Biochemist: The target is a repressor from Enterobacterales: MYKEDAIKFFGSKSKLAAAANVSRPSVTRWGKIIPKLRAMELAALTNGALQYEAGLYAAQDNGGTEEELNHENQSSD

The starting antibody Fv, numbered sequentially along each chain: VH: DVQLVESGGGLVQPGGSLRLSCTVSGISITDKFITWVRQAPGKGLEYIGYIYSPRTEYYADSVKGRFTISKDTSKNTVYLQMNSLRAEDTAVYYCARLLPSEFGFDLWGQGTLVTVSS VL: DIQMTQSPSTLSASVGDRVTITCQSSQNLNPNSFLSWYQQKPGKAPKLLIYWADELESGVPSRFSGSGSGTEFTLTISSLQPDDFATYYCAGVSPGLKFTFGQGTKLEIK

Modelled complex:
């Protein structure tokens, strides 16, 4: 799930943050791809209108880079 | 201005069928949630469902299997096909835009009355 | 399925009164508390007032406010105006964009 697509869908970073139940600074610190857990939750919330694409997270399994992309996805503000 | 206009309501016998239309002006419906909500006379609001895309749709249990929602983007219109109609389906039928940014229905049509009676 | 229960079913009040309407969910709506409030006048479509439990929709007078989280939510009108006599509905959402409306609260002039 690309962060840019989710921002467009919800209308702003603030509204994406509210939908994902995280702080806006957490959304700002996310990389290009939304953290896996939050992406799965947003896909369920939206009945797949925002798609969880497992292929986007396969590279993380090969190199363990999820923490580099998503190291503050659980921060609360 | 964005407007939703329902049409196709009328009197129909039990077991009959009717197709409602929701014509949208001012925006494209391609990436929009246009939903159906009904209200029986003197009663509250009942959420019916939506179609967003062929793989993303929802129907309330009270209408599942009898009602079908479809979207024609070339006519900027959402349809509600109602089959096997029952007396309890008598209501004013609204179409409404669901905004993901609000999780709310920010824009409504004026409704069309469906009466199911013998 | 989620059930939304409003109270009271009917409320009589005078212009200038502070009124409160309660909406209770059968399940925790959380973590996001996506609850909305609507005003409906006879023969008219509903009008969105409040979204996300406490956010005021654009063009809605500031005398309207919402609060609550989890299972209990309130709509407050701080100083009732003649235009506010209507029926009010809450709506909760569960995953999959499945909305459930409360049964409504009729606000009548005293």
């Amino acid at each position: 799930m690309y962060k840019e697509d989710a921002i467009k869908f919800f209308g702003s970073k603030s509204k994406l943050a509210a939908a994902a139940n995280v702080s806006r600074p957490s959304v700002t610190r996310w990389g290009k791809i939304i953290p896996k857990l939050r992406a799965m939750e947003l896909a369920a919330l939206t009945n797949g209108a925002l798609q969880y694409e497992a292929g986007l997270y396969a590279a993380q399994d090969n190199g363990g880079t999820e923490e580099e992309l998503n190291h503050e996805n659980q921060s609360s503000d | 201005d964005v407007q939703l206009v329902e049409s196709g309501g009328g009197l129909v016998q039990p077991g009959g069928s009717l197709r409602l239309s929701c014509t949208v002006s001012g925006i494209s419906i391609t990436d929009k949630f246009i939903t159906w909500v009904r209200q029986a006379p003197g009663k509250g609001l009942e959420y019916i469902g939506y179609i967003y895309s062929p793989r993303t749709e929802y129907y309330a249990d009270s209408v599942k299997g009898r009602f079908t929602i479809s979207k024609d983007t070339s006519k900027n219109t959402v349809y509600l096909q109602m089959n096997s109609l029952r007396a309890e389906d008598t209501a004013v039928y609204y179409c409404a835009r669901l905004l993901p940014s609000e999780f709310g229905f920010d824009l409504w049509g004026q409704g069309t009355l469906v009466t199911v009676s013998s | 399925d989620i059930q939304m229960t409003q109270s009271p079913s009917t409320l009589s009040a005078s212009v200038g009164d502070r009124v409160t309407i309660t909406c209770q969910s059968s399940q925790n709506l959380n973590p996001n508390s996506f609850l909305s409030w609507y005003q409906q006048k006879p023969g008219k479509a509903p009008k969105l007032l409040i979204y996300w439990a406490d956010e005021l929709e654009s063009g809605v007078p500031s005398r309207f406010s919402g609060s609550g989280s989890g299972t209990e939510f309130t709509l407050t009108i701080s100083s009732l105006q003649p235009d506010d006599f209507a029926t009010y509905y809450c709506a909760g959402v569960s995953p999959g964009l499945k909305f459930t409306f409360g049964q409504g609260t009729k606000l009548e002039i005293k």

Structural biologist: All the structures and binding outcomes here come from prediction, not measurement.

Biochemist: True or false: binding weakens with heavy-chain leucine in place of Glu57 and phenylalanine in place of Pro100, plus light-chain threonine in place of Pro31 and tryptophan in place of Phe34.

Structural biologist: True, it is predicted to become much weaker. Originally, heavy-chain Glu57 in CDR-H2 makes a backbone hydrogen bond to target Asn47, and Pro100 in CDR-H3 rests on target Phe9. In light-chain CDR-L1, Pro31 meets target Asn21, while Phe34 covers target Ala19 and Leu45. The mutant has no reliable pose, perhaps because losing prolines loosens the loops.

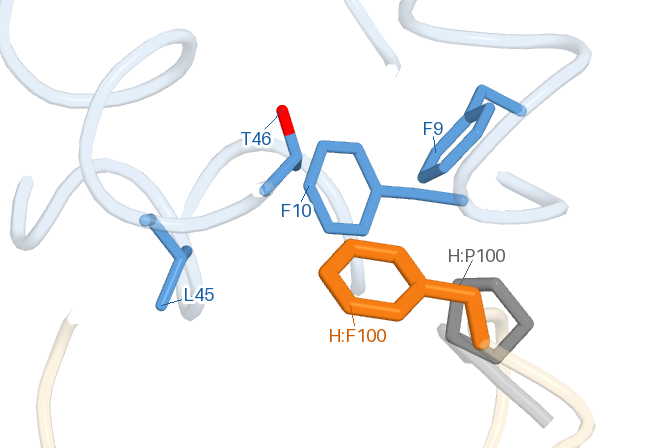
Phenylalanine in place of heavy-chain Pro100 near target Phe9 and Phe10, with the old side chain gray, the new one orange and target residues blue. The close-ups each come from a single predicted structure, whose polar contacts are dashed; the discussion ignores those that don't recur across predictions.

Biochemist: How would you classify light-chain phenylalanine in place of Pro95 and leucine in place of Gly96: binding increased, decreased or unchanged?

Structural biologist: Essentially unchanged in the prediction. In CDR-L3, Phe95 lies against target Ala44 and Leu45, which the proline only grazes. Leu96 keeps glycine's backbone hydrogen bonds to those residues and adds contact with target Asn47. The extra bulk seems tolerated but unrewarded, so the starting design remains the running best.

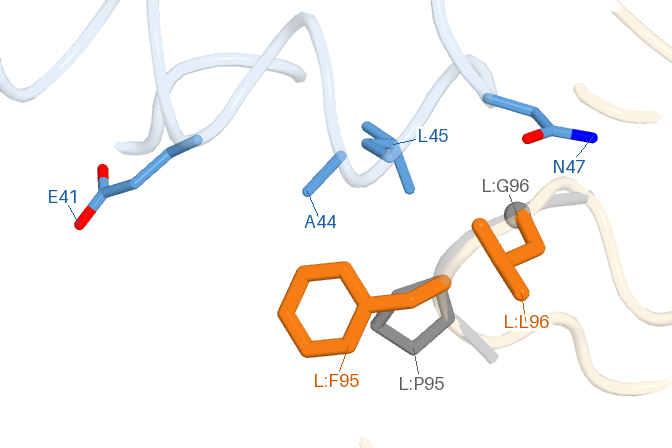
Phenylalanine and leucine in place of light-chain Pro95 and Gly96, near target Ala44, Leu45 and Asn47.

Biochemist: Is binding worse with heavy-chain asparagine in place of Thr56, threonine in place of Glu57 and glutamate in place of Leu99, plus light-chain lysine in place of Asn32?

Structural biologist: Yes, predicted binding is worse. Heavy-chain Asn56 keeps threonine's hydrogen bond to the target Asn47 backbone but loses its packing against target Asn47 and Ala49. Heavy-chain positions 57 and 101 lose backbone hydrogen bonds to target Asn47 and Lys15 respectively, while 99 has no stable contact either way. Light-chain Lys32 merely leans on target Ala18, where asparagine bonds to the backbone of Ala18 and Ala19. These losses probably add up.

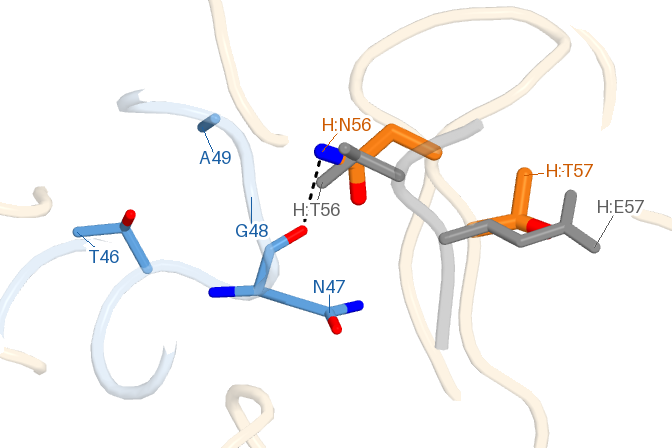
Asparagine and threonine in place of heavy-chain Thr56 and Glu57, near target Asn47 and Ala49.

Biochemist: True or false: binding weakens with heavy-chain leucine in place of both Phe33 and Thr56, plus light-chain tyrosine in place of Phe34 and threonine in place of Pro95.

Structural biologist: True, the predicted drop is large, and no convincing pose emerges. Heavy-chain Phe33 in CDR-H1 normally spans target Phe9 and Ala49. Leucine may be unable to replace that broad ring, though the other swaps could also be responsible.

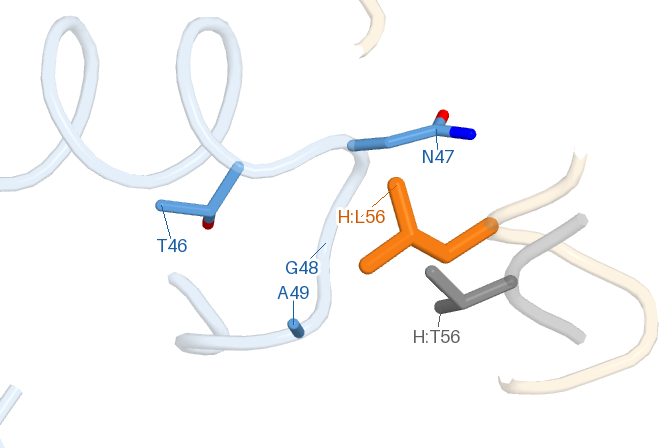
Leucine in place of heavy-chain Thr56, overlaid on the earlier pose near target Asn47 and Ala49.

Biochemist: Classify heavy-chain arginine in place of Pro100, aspartate in place of Glu102 and glycine in place of Phe103, plus light-chain aspartate in place of Gly96.

Structural biologist: Predicted binding is sharply decreased, with no trustworthy pose. Heavy-chain Pro100 and Phe103 ordinarily cover target Phe9, Phe10 and Leu45, while Glu102 has no lasting contact. Arginine may suit that oily patch poorly, and light-chain Asp96 could be repelled by nearby target backbone oxygens.

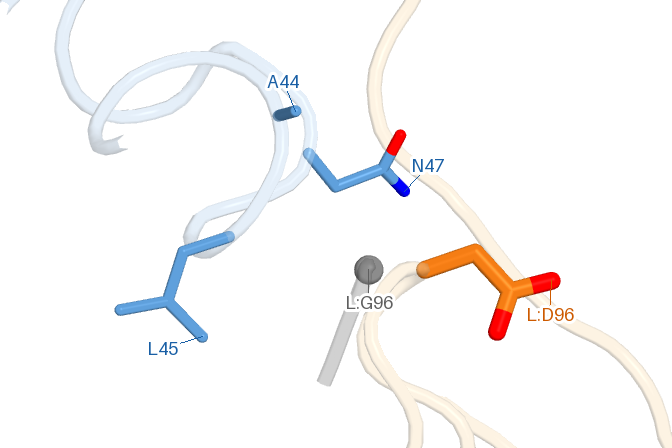
Aspartate in place of light-chain Gly96, overlaid on the earlier pose near target Ala44, Leu45 and Asn47.

Biochemist: Is the mutant with heavy-chain valine in place of Thr56 and light-chain proline in place of Gly96 worse than the running best?

Structural biologist: No, it is predicted to bind better, and becomes the running best. Valine, shaped like threonine but lacking the hydroxyl, gives up the hydrogen bond yet still fits against target Asn47 and Ala49. Proline trades glycine's backbone bonds for packing on target Asn47. Heavy-chain Phe103 also gains contact with target Ala19, and light-chain Pro95 with target Leu45. Snugger packing and a stiffer CDR-L3 may outweigh the lost bonds, but neither swap can be credited alone.

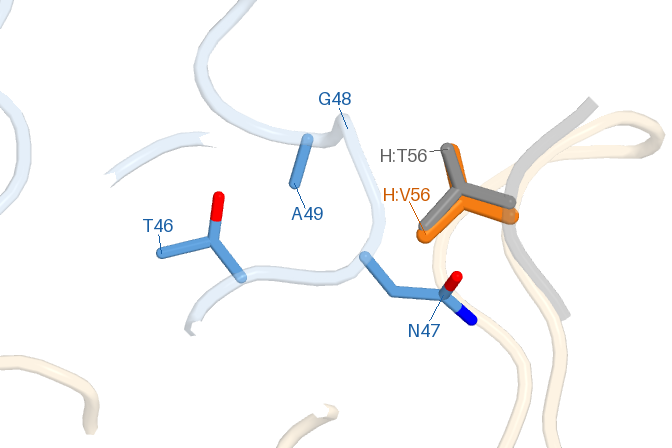
Valine in place of heavy-chain Thr56, near target Asn47 and Ala49.

Biochemist: True or false: adding heavy-chain asparagine in place of Tyr52 and light-chain glutamine in place of Leu97 weakens binding.

Structural biologist: True, it is expected to be far weaker, and the pose is uncertain. In the running best, heavy-chain Tyr52 in CDR-H2 covers target Ala49. Light-chain Leu97 in CDR-L3 rests on target Thr46 and pairs its backbone with target Leu45. Polar amides probably replace that nonpolar packing poorly.

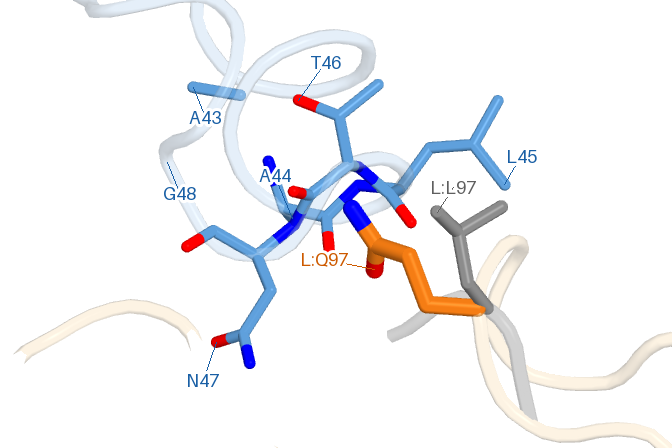
Glutamine in place of light-chain Leu97, overlaid on the earlier pose near target Leu45 and Thr46.

Biochemist: Classify heavy-chain histidine in place of Val56, with light-chain tyrosine in place of Trp52, asparagine in place of Pro96 and glutamine in place of Leu97.

Structural biologist: Greatly decreased, by prediction, without a dependable pose. Light-chain Trp52 in CDR-L2 normally lies across target Lys15 and Ala18, and tyrosine offers less surface. The other swaps put polar groups where nonpolar ones meet the target's Thr46, Asn47 and Ala49. Light-chain Gln97 is shared with the previous mutant, making it a suspect.

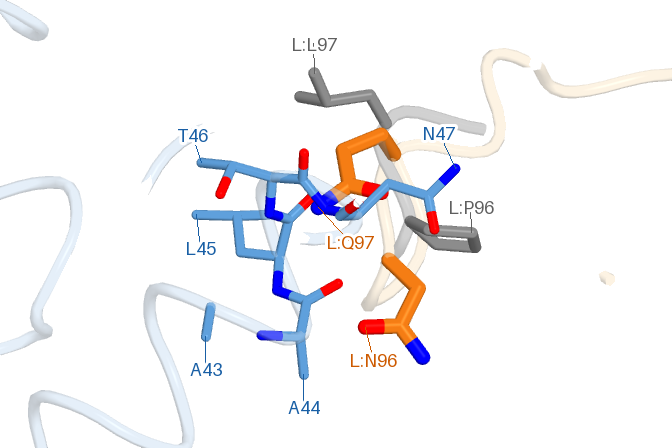
Asparagine and glutamine in place of light-chain Pro96 and Leu97, overlaid on the earlier pose near target Leu45, Thr46 and Asn47.

Biochemist: Is binding worse with heavy-chain isoleucine in place of Tyr50 and light-chain tryptophan in place of Phe34?

Structural biologist: Yes, far worse in the prediction, and the mutant cannot be placed reliably. Isoleucine cannot reproduce the hydrogen bond from heavy-chain Tyr50, in CDR-H2, to target Asn47. Tryptophan may also crowd target Ala18, Ala19 and Leu45, where the phenylalanine fits.

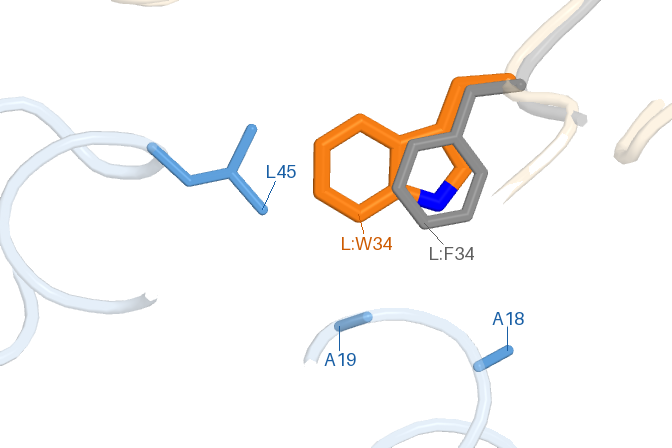
Tryptophan in place of light-chain Phe34, overlaid on the earlier pose near target Ala18, Ala19 and Leu45.

Biochemist: True or false: binding weakens with heavy-chain leucine in place of both Phe33 and Tyr50 and glycine in place of Tyr52, plus light-chain glycine in place of Pro96.

Structural biologist: True, predicted binding falls steeply. Heavy-chain Leu33 only brushes target Phe9, while Leu50 and Gly52 lose hold of target Asn47 and Ala49. Light-chain Gly96 recovers its backbone bonds, but the packing gained by heavy-chain Phe103 and light-chain Pro95 disappears. Those bonds apparently cannot compensate for the missing rings.

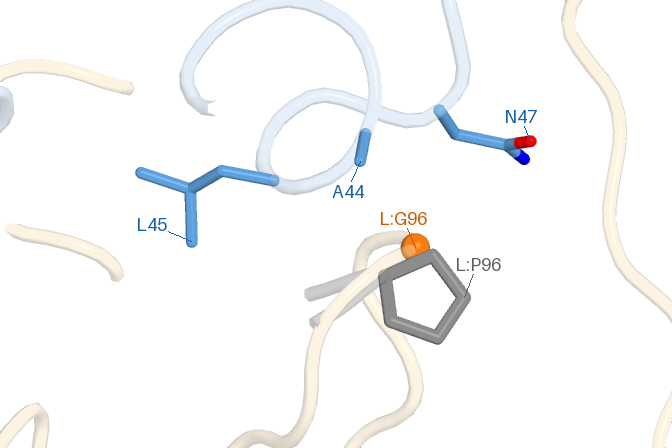
Glycine in place of light-chain Pro96, near target Ala44, Leu45 and Asn47.

Biochemist: Classify heavy-chain glutamate in place of Phe33 and leucine in place of Tyr52, with light-chain valine in place of Phe34 and aspartate in place of Trp52.

Structural biologist: Strongly decreased in the prediction, with no credible pose. Aromatic cover is removed from the target's Phe9 and Ala49 on one side, and from its Lys15, Ala18, Ala19 and Leu45 on the other. Smaller or charged side chains probably leave these surfaces poorly buried.

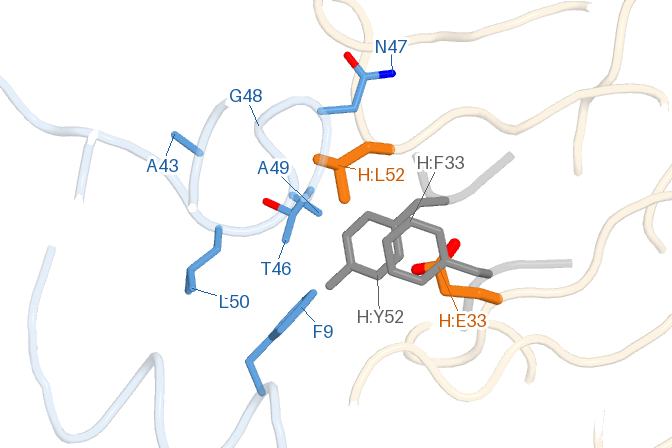
Glutamate and leucine in place of heavy-chain Phe33 and Tyr52, overlaid on the earlier pose near target Phe9 and Ala49.

Biochemist: Is binding worse with heavy-chain glutamine in place of Tyr50 and leucine in place of Phe103, plus light-chain glutamine in place of Asn32 and alanine in place of Pro96?

Structural biologist: Yes, it is predicted to be much worse. Heavy-chain Gln50, though polar, misses target Asn47, perhaps for lack of reach, and Leu103 loses phenylalanine's contacts. Light-chain Gln32 shifts its hydrogen bond from target Ala18 to Ala19. Light-chain Ala96 restores the backbone bonds, but Pro95 comes off target Leu45.

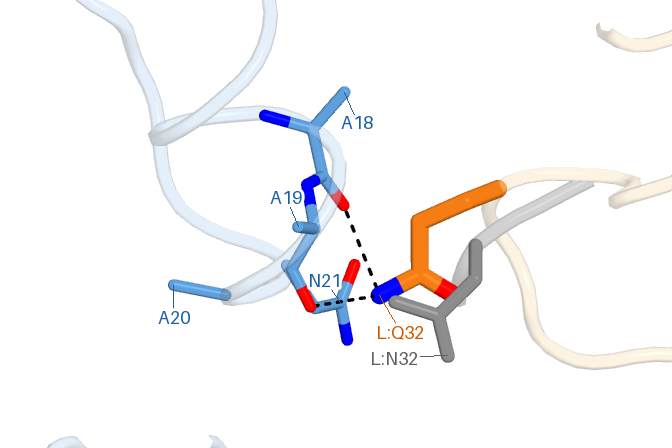
Glutamine in place of light-chain Asn32, near target Ala18, Ala19 and Asn21.

Biochemist: True or false: binding weakens with heavy-chain arginine in place of Tyr52 and methionine in place of Pro100, plus light-chain serine in place of Asn32 and tyrosine in place of Phe34.

Structural biologist: True, and by a wide predicted margin. Heavy-chain Arg52 and Met100 still touch target Ala49 and Phe9, though Val56 leaves target Asn47. Light-chain Ser32 loses the bond to target Ala18, while Tyr34 gains one to the target Ala19 backbone. The contacts only partly explain the drop; flexible side chains replacing rigid rings may contribute.

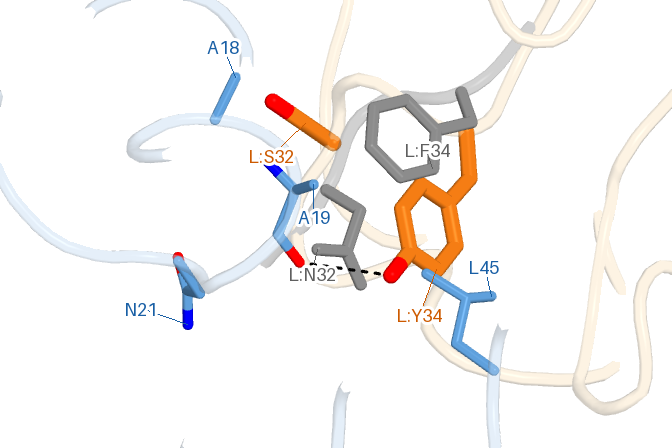
Serine and tyrosine in place of light-chain Asn32 and Phe34, near target Ala18, Ala19 and Leu45.

Biochemist: Classify heavy-chain isoleucine in place of Glu57 and leucine in place of Phe103, with light-chain arginine in place of Pro31 and glycine in place of Ser33.

Structural biologist: Predicted binding is increased, making this the running best. Heavy-chain Ile57 keeps the bond to target Asn47, which needs only its backbone. Heavy-chain Leu103 again loses contact, so that phenylalanine appears dispensable. Light-chain Arg31 just grazes target Asn21, position 33 stays out of contact, and Trp52 extends onto target Ala19. That extra packing may help, but the gain is largely unexplained.

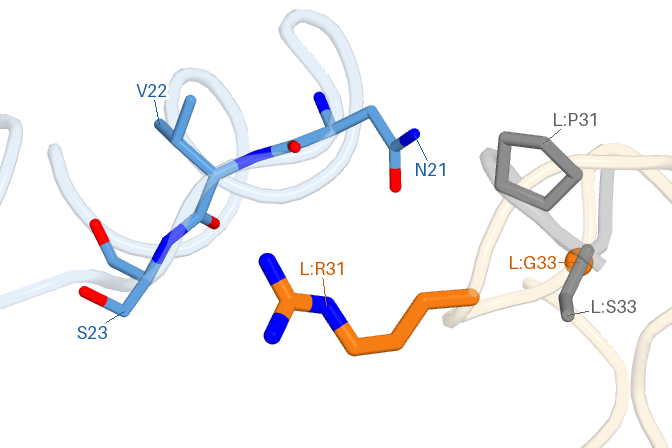
Arginine and glycine in place of light-chain Pro31 and Ser33, near target Asn21 and Ser23.

Biochemist: Is it worse with heavy-chain alanine in place of Phe33, serine in place of Ile57 and isoleucine in place of Pro100, plus light-chain phenylalanine in place of Asn30?

Structural biologist: Yes, far worse by prediction, and the pose is doubtful. Heavy-chain Phe33 and Pro100 both cradle target Phe9, so changing them together plausibly undoes that site. Serine could in principle keep Ile57's backbone bond, and light-chain Asn30 only skims target Ala18 and Asn21 to begin with.

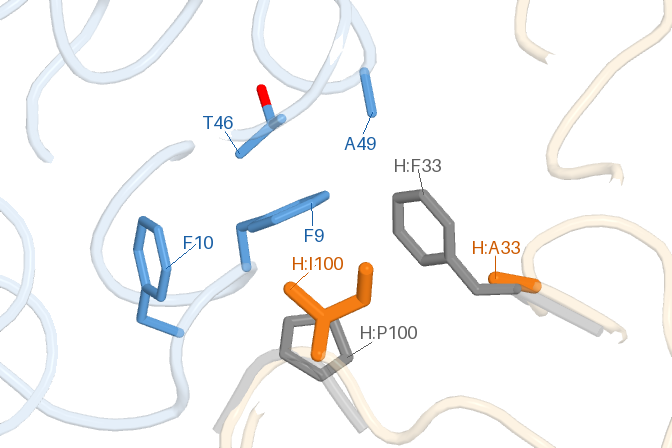
Alanine and isoleucine in place of heavy-chain Phe33 and Pro100, near target Phe9 and Ala49.

Biochemist: True or false: binding weakens with heavy-chain threonine in place of Ser53 and glutamate in place of Leu99, plus light-chain glycine in place of Asn30 and arginine in place of Phe34.

Structural biologist: False, it is predicted to strengthen, and this becomes the running best. Neither heavy-chain position holds the target before or after. Light-chain Gly30 just skims target Asn21, and Arg34 gives up phenylalanine's packing on target Ala19 and Leu45 for a slight touch on Leu45. These contacts don't explain the improvement.

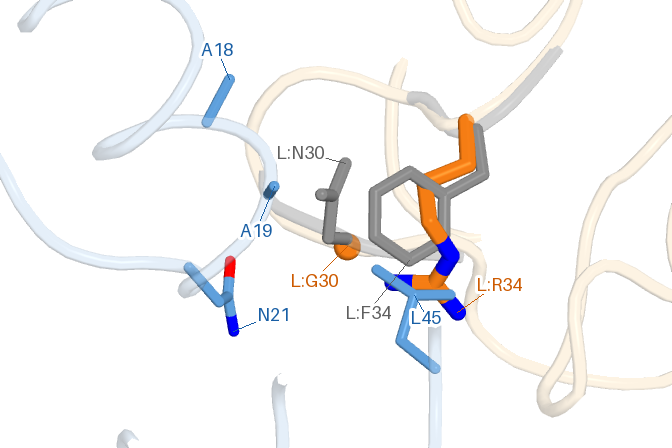
Glycine and arginine in place of light-chain Asn30 and Phe34, near target Ala19, Asn21 and Leu45.

Biochemist: Classify light-chain tyrosine in place of both Asn32 and Leu97, tryptophan in place of Tyr51 and glutamine in place of Ser94.

Structural biologist: Predicted binding is heavily decreased. Light-chain position 32 moves from target Ala18 to Asn21. Framework position 51 and CDR-L3 position 94 lose faint contacts with target Lys15 and Leu45. Tyr97 keeps leucine's contacts, but the pose shifts and heavy-chain Val56 leaves target Ala49. The added bulk may push the antibody out of position.

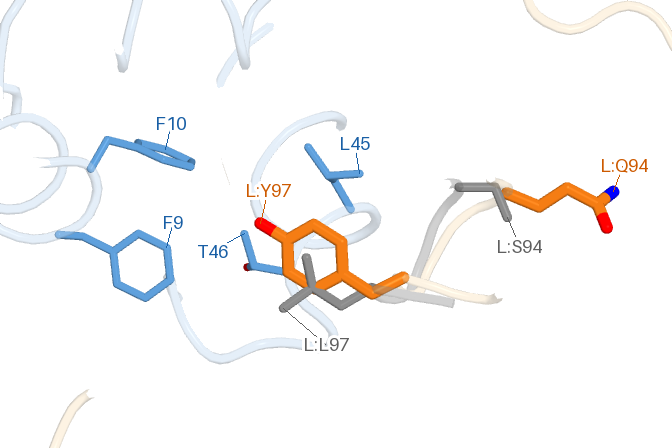
Glutamine and tyrosine in place of light-chain Ser94 and Leu97, near target Phe9, Leu45 and Thr46.

Biochemist: Which design is best overall?

Structural biologist: The one carrying heavy-chain Thr53, Val56, Ile57, Glu99 and Leu103 with light-chain Gly30, Arg31, Gly33, Arg34 and Pro96. It is predicted to bind far better than the start, with a confidently modelled interface.

Its sequence is: VH: DVQLVESGGGLVQPGGSLRLSCTVSGISITDKFITWVRQAPGKGLEYIGYIYTPRVIYYADSVKGRFTISKDTSKNTVYLQMNSLRAEDTAVYYCARLEPSELGFDLWGQGTLVTVSS VL: DIQMTQSPSTLSASVGDRVTITCQSSQNLGRNGRLSWYQQKPGKAPKLLIYWADELESGVPSRFSGSGSGTEFTLTISSLQPDDFATYYCAGVSPPLKFTFGQGTKLEIK

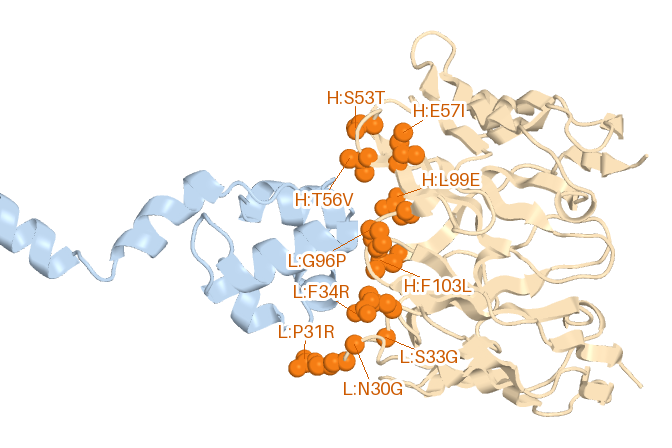
The whole final complex, with the target pale blue, the binder pale orange and side chains that differ from the start as orange spheres.

Biochemist: What does this target want from a binder?

Structural biologist: The predictions favor rings around target Phe9 and Ala49, supplied by heavy-chain Phe33, Tyr52 and Pro100. Target Asn47 takes hydrogen bonds from heavy-chain Tyr50 and the Ile57 backbone, with compact nonpolar packing from heavy-chain Val56 and light-chain Pro96. Light-chain Pro95 and Leu97 give hydrophobic cover to target Leu45, and Leu97 also covers Thr46.

Along the target's Lys15, Ala18 and Ala19, the predictions favor the broad ring of light-chain Trp52, with the small Asn32 beside Ala18. In the final model, light-chain Glu55 forms a salt bridge with target Lys15, and Arg31 makes a backbone hydrogen bond with target Asn21.

They disfavor replacing those anchoring rings, putting polar groups at heavy-chain 56 or light-chain 97, and enlarging light-chain 32. The phenylalanines at heavy-chain 103 and light-chain 34 can be replaced, though larger rings at 34 appear only in poorer mutants. Because the swaps come in groups, each of these preferences is an inference.